Designing a minibinder for a helical patch on an Enterococcus nucleotide kinase

The chemical problem at this site is that its greasy and polar groups are interleaved. Leucines, an isoleucine and a proline lie among glutamates, glutamines and threonines on a mostly helical surface, so a binder has to cover the hydrocarbon without leaving the polar neighbors short of both water and partners.

The target is this nucleotide kinase from Enterococcus, possibly one domain of the full protein: MKKLILISGTMGIGKSTITEELSKQTKQSVYLDGDWCWMMNPFIVNEENKDMVINNIHFLLNSFINNSMINVIYFCWVMDEQKIVDRVLNGIALEDIDVQHSSLIASPEKLQKNFEGDITTGKRTLSDLQRSLDRLPKYTELRSRKIDISHYSVAETVSKIRKIILASS

The starting binder has 81 residues: NERARLYKAFFKLLRLFEAGDDKGLNEAMAKFSKEELEALKSIAERFAEVFGSNSSSESGRKRSKINVELAKRFADAIKRQ

Backbone model:
Amino acid sequence: MKKLILISGTMGIGKSTITEELSKQTKQSVYLDGDWCWMMNPFIVNEENKDMVINNIHFLLNSFINNSMINVIYFCWVMDEQKIVDRVLNGIALEDIDVQHSSLIASPEKLQKNFEGDITTGKRTLSDLQRSLDRLPKYTELRSRKIDISHYSVAETVSKIRKIILASS
Amino acid sequence: NERARLYKAFFKLLRLFEAGDDKGLNEAMAKFSKEELEALKSIAERFAEVFGSNSSSESGRKRSKINVELAKRFADAIKRQ
């Protein structure tokens, strides 16, 4: 049975790094970051573009589901509201798919530490950190399993998620 | 650049403060000009605001208080100049 593993988390929590490492450790897997569907110039957030982005995510996920060589599909995105998660899932063929959803959560201290390099270089701002912190409580309201990474390395987080994936089968 | 240098310094001073290394913190602060200490104090105050806006959580309030106290240490160092 194919698996679809959804990984949500606020910006800067490390979800892309963790998901990439998960995919490297999983044979016959593919990894999609929803933000890749926003790589446009100029960057414009409106209803037409939101619809395009979700439709493209649906196309890619369905394409992966239909590929006989792919057994595990990782999808990471902010997904800080259940309605967003539901919209992703409602557009893809889930018959005979094991769907699992984990949300990464962390202490404000851990989130600050994750932001420090980018703040130092100017790639991210304190306003970005504030927005990330403001989103953080929203993950407790999701129907996901919660993974508190406050005291985990990337490697430890990956190991924990792999155990969850195997146990939930 | 000067912004990157100040943020790098700020995070180092924060670590010394969190570790309770008062001697190390005082020695490191002594290497900065009055103008640099004012900038570091402003950074601490901005972080205190960022975590204070998340004040519904105990850990957010704790992080805010840490930055408030660090800003006071910068203020004291400024007065000694």

All structures and binding outcomes here are computed by a model, and none is measured.

At the start, the binder's first helix lays Y7 against target I119, T120 and L126, and F11 against E116, which also forms a salt bridge with binder R15. The third helix sets R46, F47, V50 and F51 on the patch formed by target L126, L129, L133 and P108. The fourth brings S59 and R63 to target P108, E109 and Q112. A script picks the edits, and each step modifies the best design so far and is compared with it.

Step 1 tries K8Y/S59N, and the variant is predicted to bind much worse. In the first helix, Y8 rests on target T120, which the lysine only grazed. In the fourth, N59 keeps the contact with target P108 and adds packing and a backbone hydrogen bond at L133. Meanwhile binder F51 gains neighbors, but F47 loses target Q112 and L129, and A4 loses T120. The binder seems to sit differently, though the contacts don't clearly explain so large a drop. Neither edit is kept.

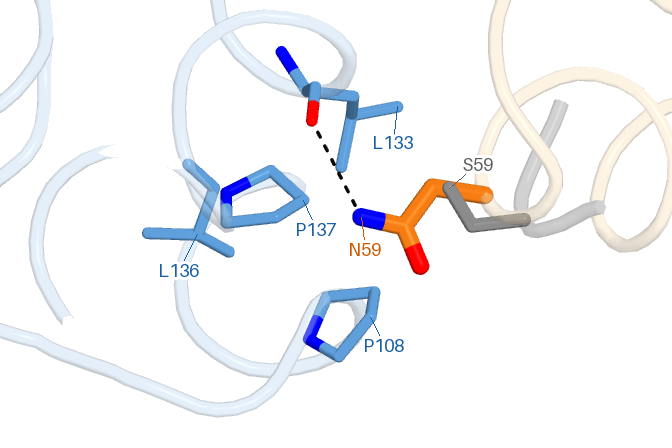
S59N near target P108, L133, L136 and P137, with the old binder laid onto the new pose; in the close-ups, old side chains are gray, new ones orange and target residues blue. These views use one predicted model apiece and draw its polar contacts as dashes; the text follows the consensus of the predictions, so the two can differ.

Step 2, L14Q/V50I, is predicted to bind better. Binder L14 hardly reached target Q112, whereas glutamine hydrogen-bonds to it, amide to amide. The slightly larger I50 stays on target L126 and Q130 but no longer touches L129. Binder F11 also takes over from F51 in packing against Q112. The new hydrogen bond is a plausible cause, but the edits are not tested apart. Both carry forward.

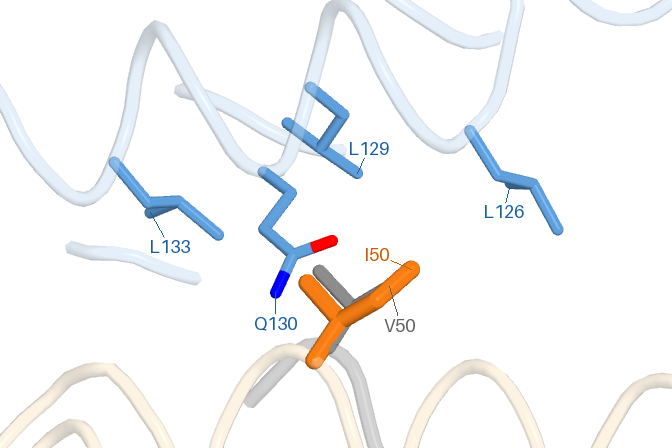
V50I beside target L126, L129, Q130 and L133.

Step 3 is F11M/I50F/N54E, for which the model predicts much worse binding. It cannot place the variant reliably, so only the old contacts are known. Binder F11 lay on target Q112 and E116, I50 on L126 and Q130, and loop residue N54 just brushed D134. Losing one ring, crowding in another or putting an acid near an aspartate could each hurt. All three edits are dropped.

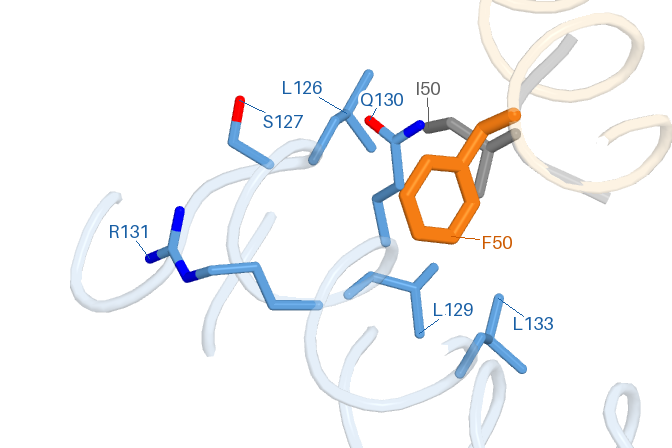
I50F laid onto the earlier design's pose, near target L126, L129, Q130 and L133.

With A4Q/R15Y/S59M in step 4, predicted binding is about the same. Binder Q4 extends from target T120 to T121, and M59 adds S107 to its contact with P108. Y15 gives up the salt bridge to target E116 and finds no steady partner. Either that bridge is worth little, as is common for exposed ion pairs, or the extra packing offsets it. The best design so far stands.

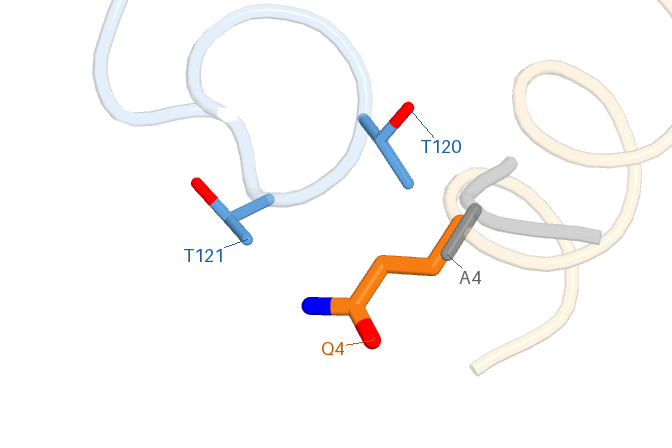
A4Q next to target T120 and T121.

Step 5 makes F11N/F51Q/R63K, and the result is predicted to bind far worse, with no trustworthy pose. Binder F11 had covered target Q112 and E116, F51 had covered P108 and L133, and R63 had touched E109 and hydrogen-bonded to Q112. Trading two aromatic rings for amides removes much nonpolar surface, which is the likeliest explanation, though the lysine may contribute. The variant is discarded.

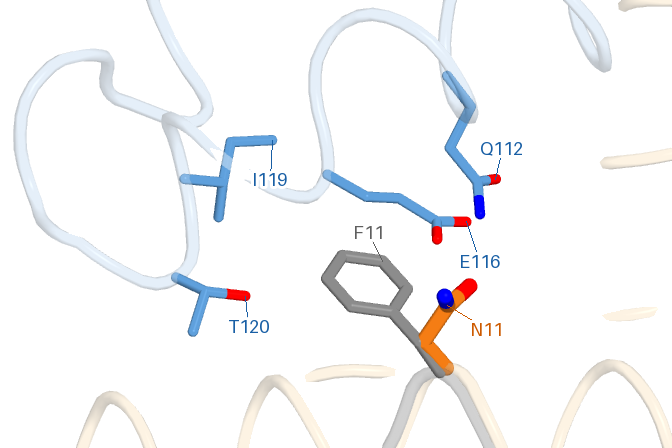
F11N laid onto the earlier design's pose, with target Q112, E116, I119 and T120.

In step 6, L25V/N54Q/S55L is predicted to bind better. One methylene longer than asparagine, binder Q54 packs on target L133 and hydrogen-bonds to D134, previously at the limit of its reach. Binder S59 gains a hydrogen bond to the E109 backbone, and F51 again replaces F11 against Q112. Position 25 in the second helix and position 55 in the loop make no steady target contact before or after. Q54 is thus the most visible change, but the others could act through the binder's shape. All three are kept.

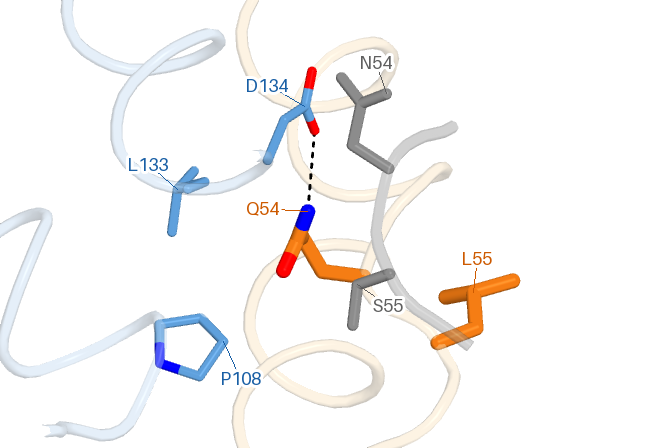
N54Q and S55L near target P108, L133 and D134, with the old binder laid onto the new pose.

Step 7 tests F11Y/E18D, and predicted binding is much worse. Binder F11 had packed on target E116, and E18 sat near the like-charged E109. The new model is too uncertain to show what replaces those contacts. Both edits look conservative, but the added hydroxyl may not fit, and aspartate keeps the negative charge while suiting a helix less well. Neither is retained.

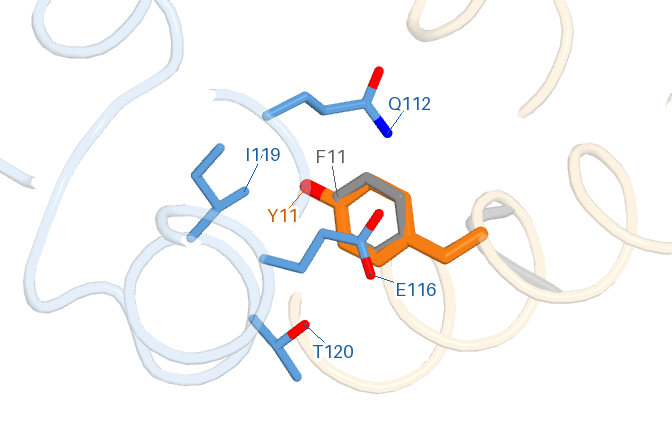
F11Y laid onto the earlier design's pose, among target Q112, E116, I119 and T120.

The variant in step 8, R3E/Y7N, is predicted to bind far worse. Binder R3 had hydrogen-bonded to the backbone of target I119 and T120, and glutamate, which has no side-chain donor, makes no lasting contact. N7 touches only I119, where tyrosine also spanned T120 and L126. The first helix probably loses much of its hold on this end of the site, and the edits are set aside.

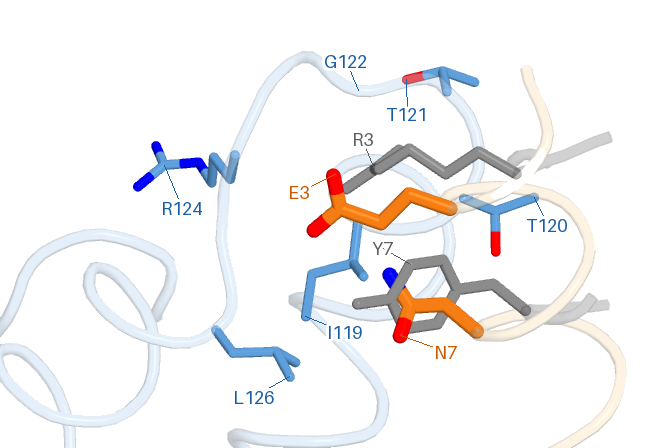
Y7N and R3E by target I119, T120, R124 and L126.

Step 9 brings Y7L/R46I, and the prediction is for much worse binding. Leucine, like asparagine, reaches only target I119, which suggests that position 7 needs the ring's reach as well as hydrophobicity. In the third helix, I46 still packs on target L126 but cannot make the hydrogen bond that R46 had to Q130. Binder S59 also loses its bond to the E109 backbone. Nothing carries forward.

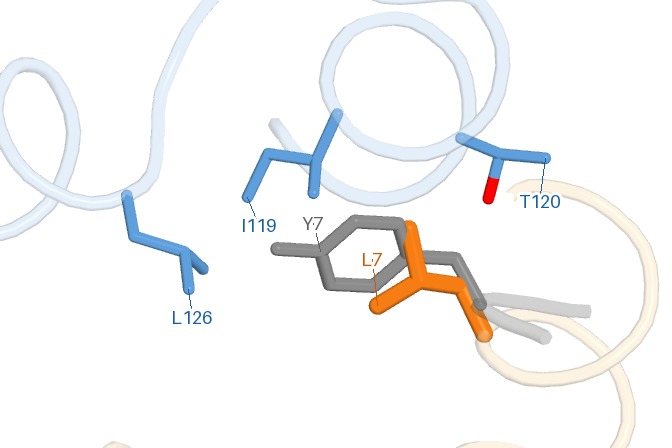
Y7L with target I119, T120 and L126.

For step 10, Y7V/F51V, the model predicts far worse binding and offers no dependable pose. Binder Y7 had covered target I119, T120 and L126, while F51 had covered P108, Q112 and L133. Valine is nonpolar but probably too short to span either set, and its branching is less favorable in a helix. Both rings stay.

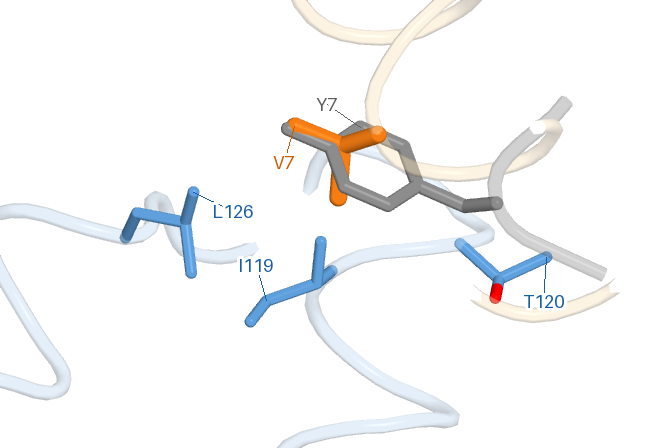
Y7V alongside target I119, T120 and L126.

Step 11 introduces Y7K/K8E, which is predicted to bind much worse. Both original binder residues packed on target T120, with Y7 also on I119 and L126, and the variant's placement is unresolved. Lysine has length but lacks a flat face, and it would bring a charge to a largely nonpolar spot. The effect of E8 cannot be separated out, and both edits are dropped.

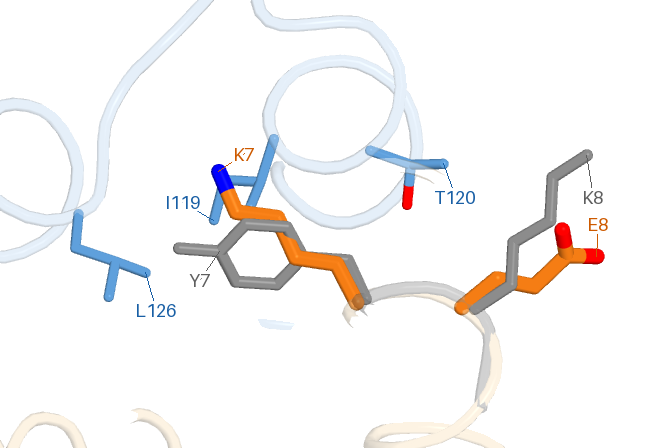
Y7K and K8E laid onto the earlier design's pose, near target I119, T120 and L126.

Step 12, R3A/Q54H/R63M, leaves predicted binding essentially unchanged. Binder A3 loses the backbone hydrogen bonds to target I119 and T120, while H54 preserves the packing on L133 and the bond to D134. M63 still lies against target E109 but gives up arginine's salt bridge there and its hydrogen bond to Q112. Binder K62 now pairs with E109, perhaps compensating. That R3 can go here hints that Y7N was the larger problem in step 8, although alanine is not glutamate. The edits are not adopted.

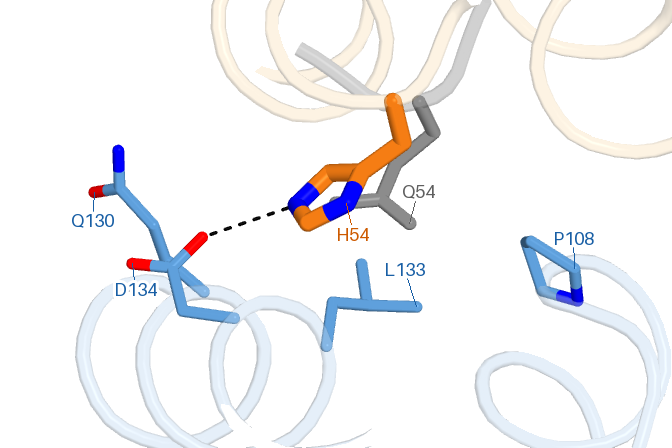
Q54H near target P108, Q130, L133 and D134.

Step 13 pairs F11L with Q14W, and this design is predicted to bind far worse. Binder F11 had rested on target E116 and Q14 had hydrogen-bonded to Q112, but no convincing arrangement emerges for their replacements. Leucine offers less surface, and tryptophan may be too bulky for the glutamine's place. The variant is not kept.

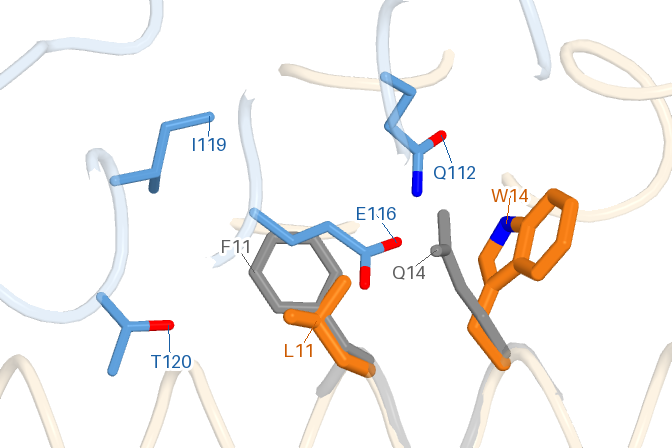
F11L and Q14W laid onto the earlier design's pose, with target Q112, E116, I119 and T120.

After Q54M/S59R in step 14, the model sees no real change in binding. Binder M54 trades the hydrogen bond to target D134 for packing on P108, while staying on L133. R59 remains on P108 and swaps serine's bond to the E109 backbone for a salt bridge with its side chain. These look like even exchanges at an adaptable edge, and the best design so far is unchanged.

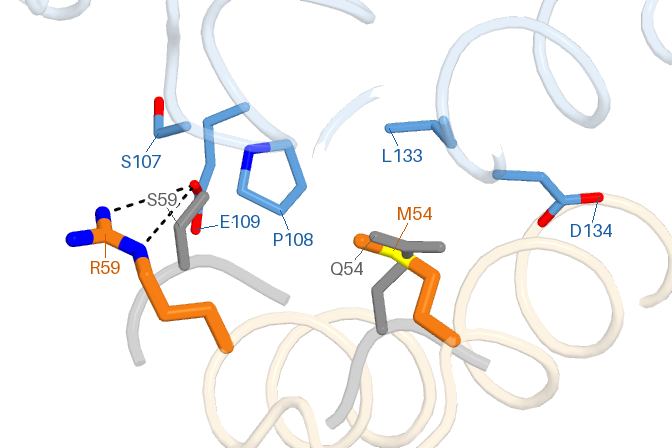
S59R and Q54M near target S107, P108, E109, L133 and D134.

In step 15 the edits are R46L/S57M, and predicted binding is much worse. Binder L46 keeps target L126 but loses the hydrogen bond to Q130, and S59 loses its bond to the E109 backbone, both as in step 9. In the loop, M57 packs on target P108, L136 and P137, where serine barely reached P108. The repeated pattern suggests that R46 matters, although M57 could be disturbing the loop despite its added contacts. Both edits are dropped.

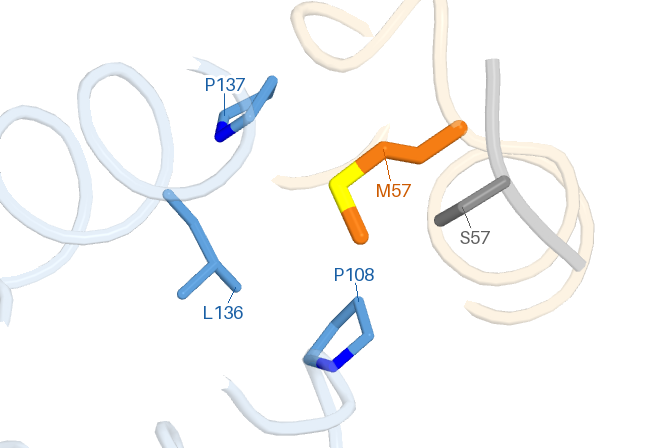
S57M by target P108, L136 and P137, with the old binder laid onto the new pose.

Step 16 tries F47L/R63M, and the variant is predicted to bind better. In the third helix, L47 keeps target L126 and lets go of Q112, which binder F11 now touches. R46 gains a hydrogen bond to target S127, while K8 leaves T120. As in step 12, M63 packs on E109 without arginine's polar bonds. The smaller leucine may let the helices settle more closely, but R63M had different partners in that earlier step, so the credit remains shared. Both edits are kept.

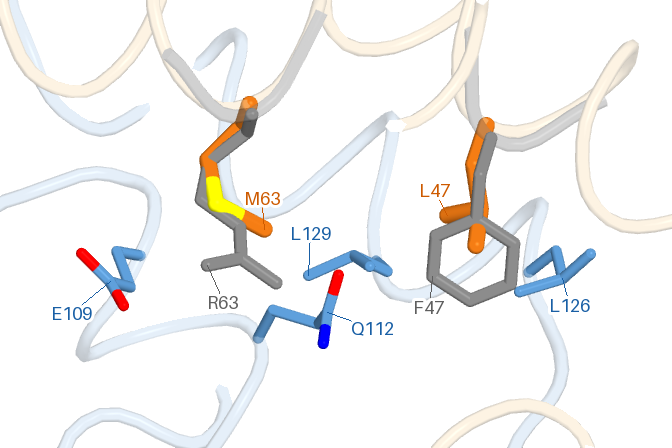
F47L and R63M with target E109, Q112, L126 and L129.

That design is the best overall. It carries L14Q/L25V/F47L/V50I/N54Q/S55L/R63M, has a confidently modelled interface and is predicted to bind far better than the start.

Its sequence is: NERARLYKAFFKLQRLFEAGDDKGVNEAMAKFSKEELEALKSIAERLAEIFGSQLSSESGRKMSKINVELAKRFADAIKRQ

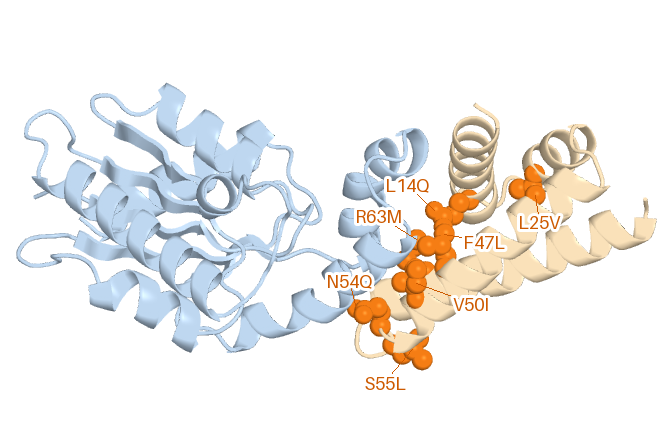
The final complex, with the target pale blue, the binder pale orange and side chains that differ from the start as orange spheres.

The predictions favor a binder with three aromatic anchors: Y7 across target I119, T120 and L126, F11 on Q112, E116 and I119, and F51 on P108, Q112 and L133. Every variant that replaces one is predicted to bind much worse, though always with other edits present. Beside them, the favored design has medium aliphatic side chains at binder positions 47 and 50 against target L126, a glutamine at 14 to bond with Q112, and an arginine at 46 that lies on L126 while bonding to S127 and Q130.

The edges appear more forgiving. Binder position 54 suits a side chain long enough to reach target L133, such as glutamine, histidine or methionine, and its bond to D134 is absent from the final model. Methionine serves at 63, with binder K62 pairing with target E109, and R3 and R15 can each be replaced in some combinations. The predictions argue against shrinking the three anchors or making them more polar, swapping R46 for a plain hydrophobe, and assuming that added contacts alone mean better binding.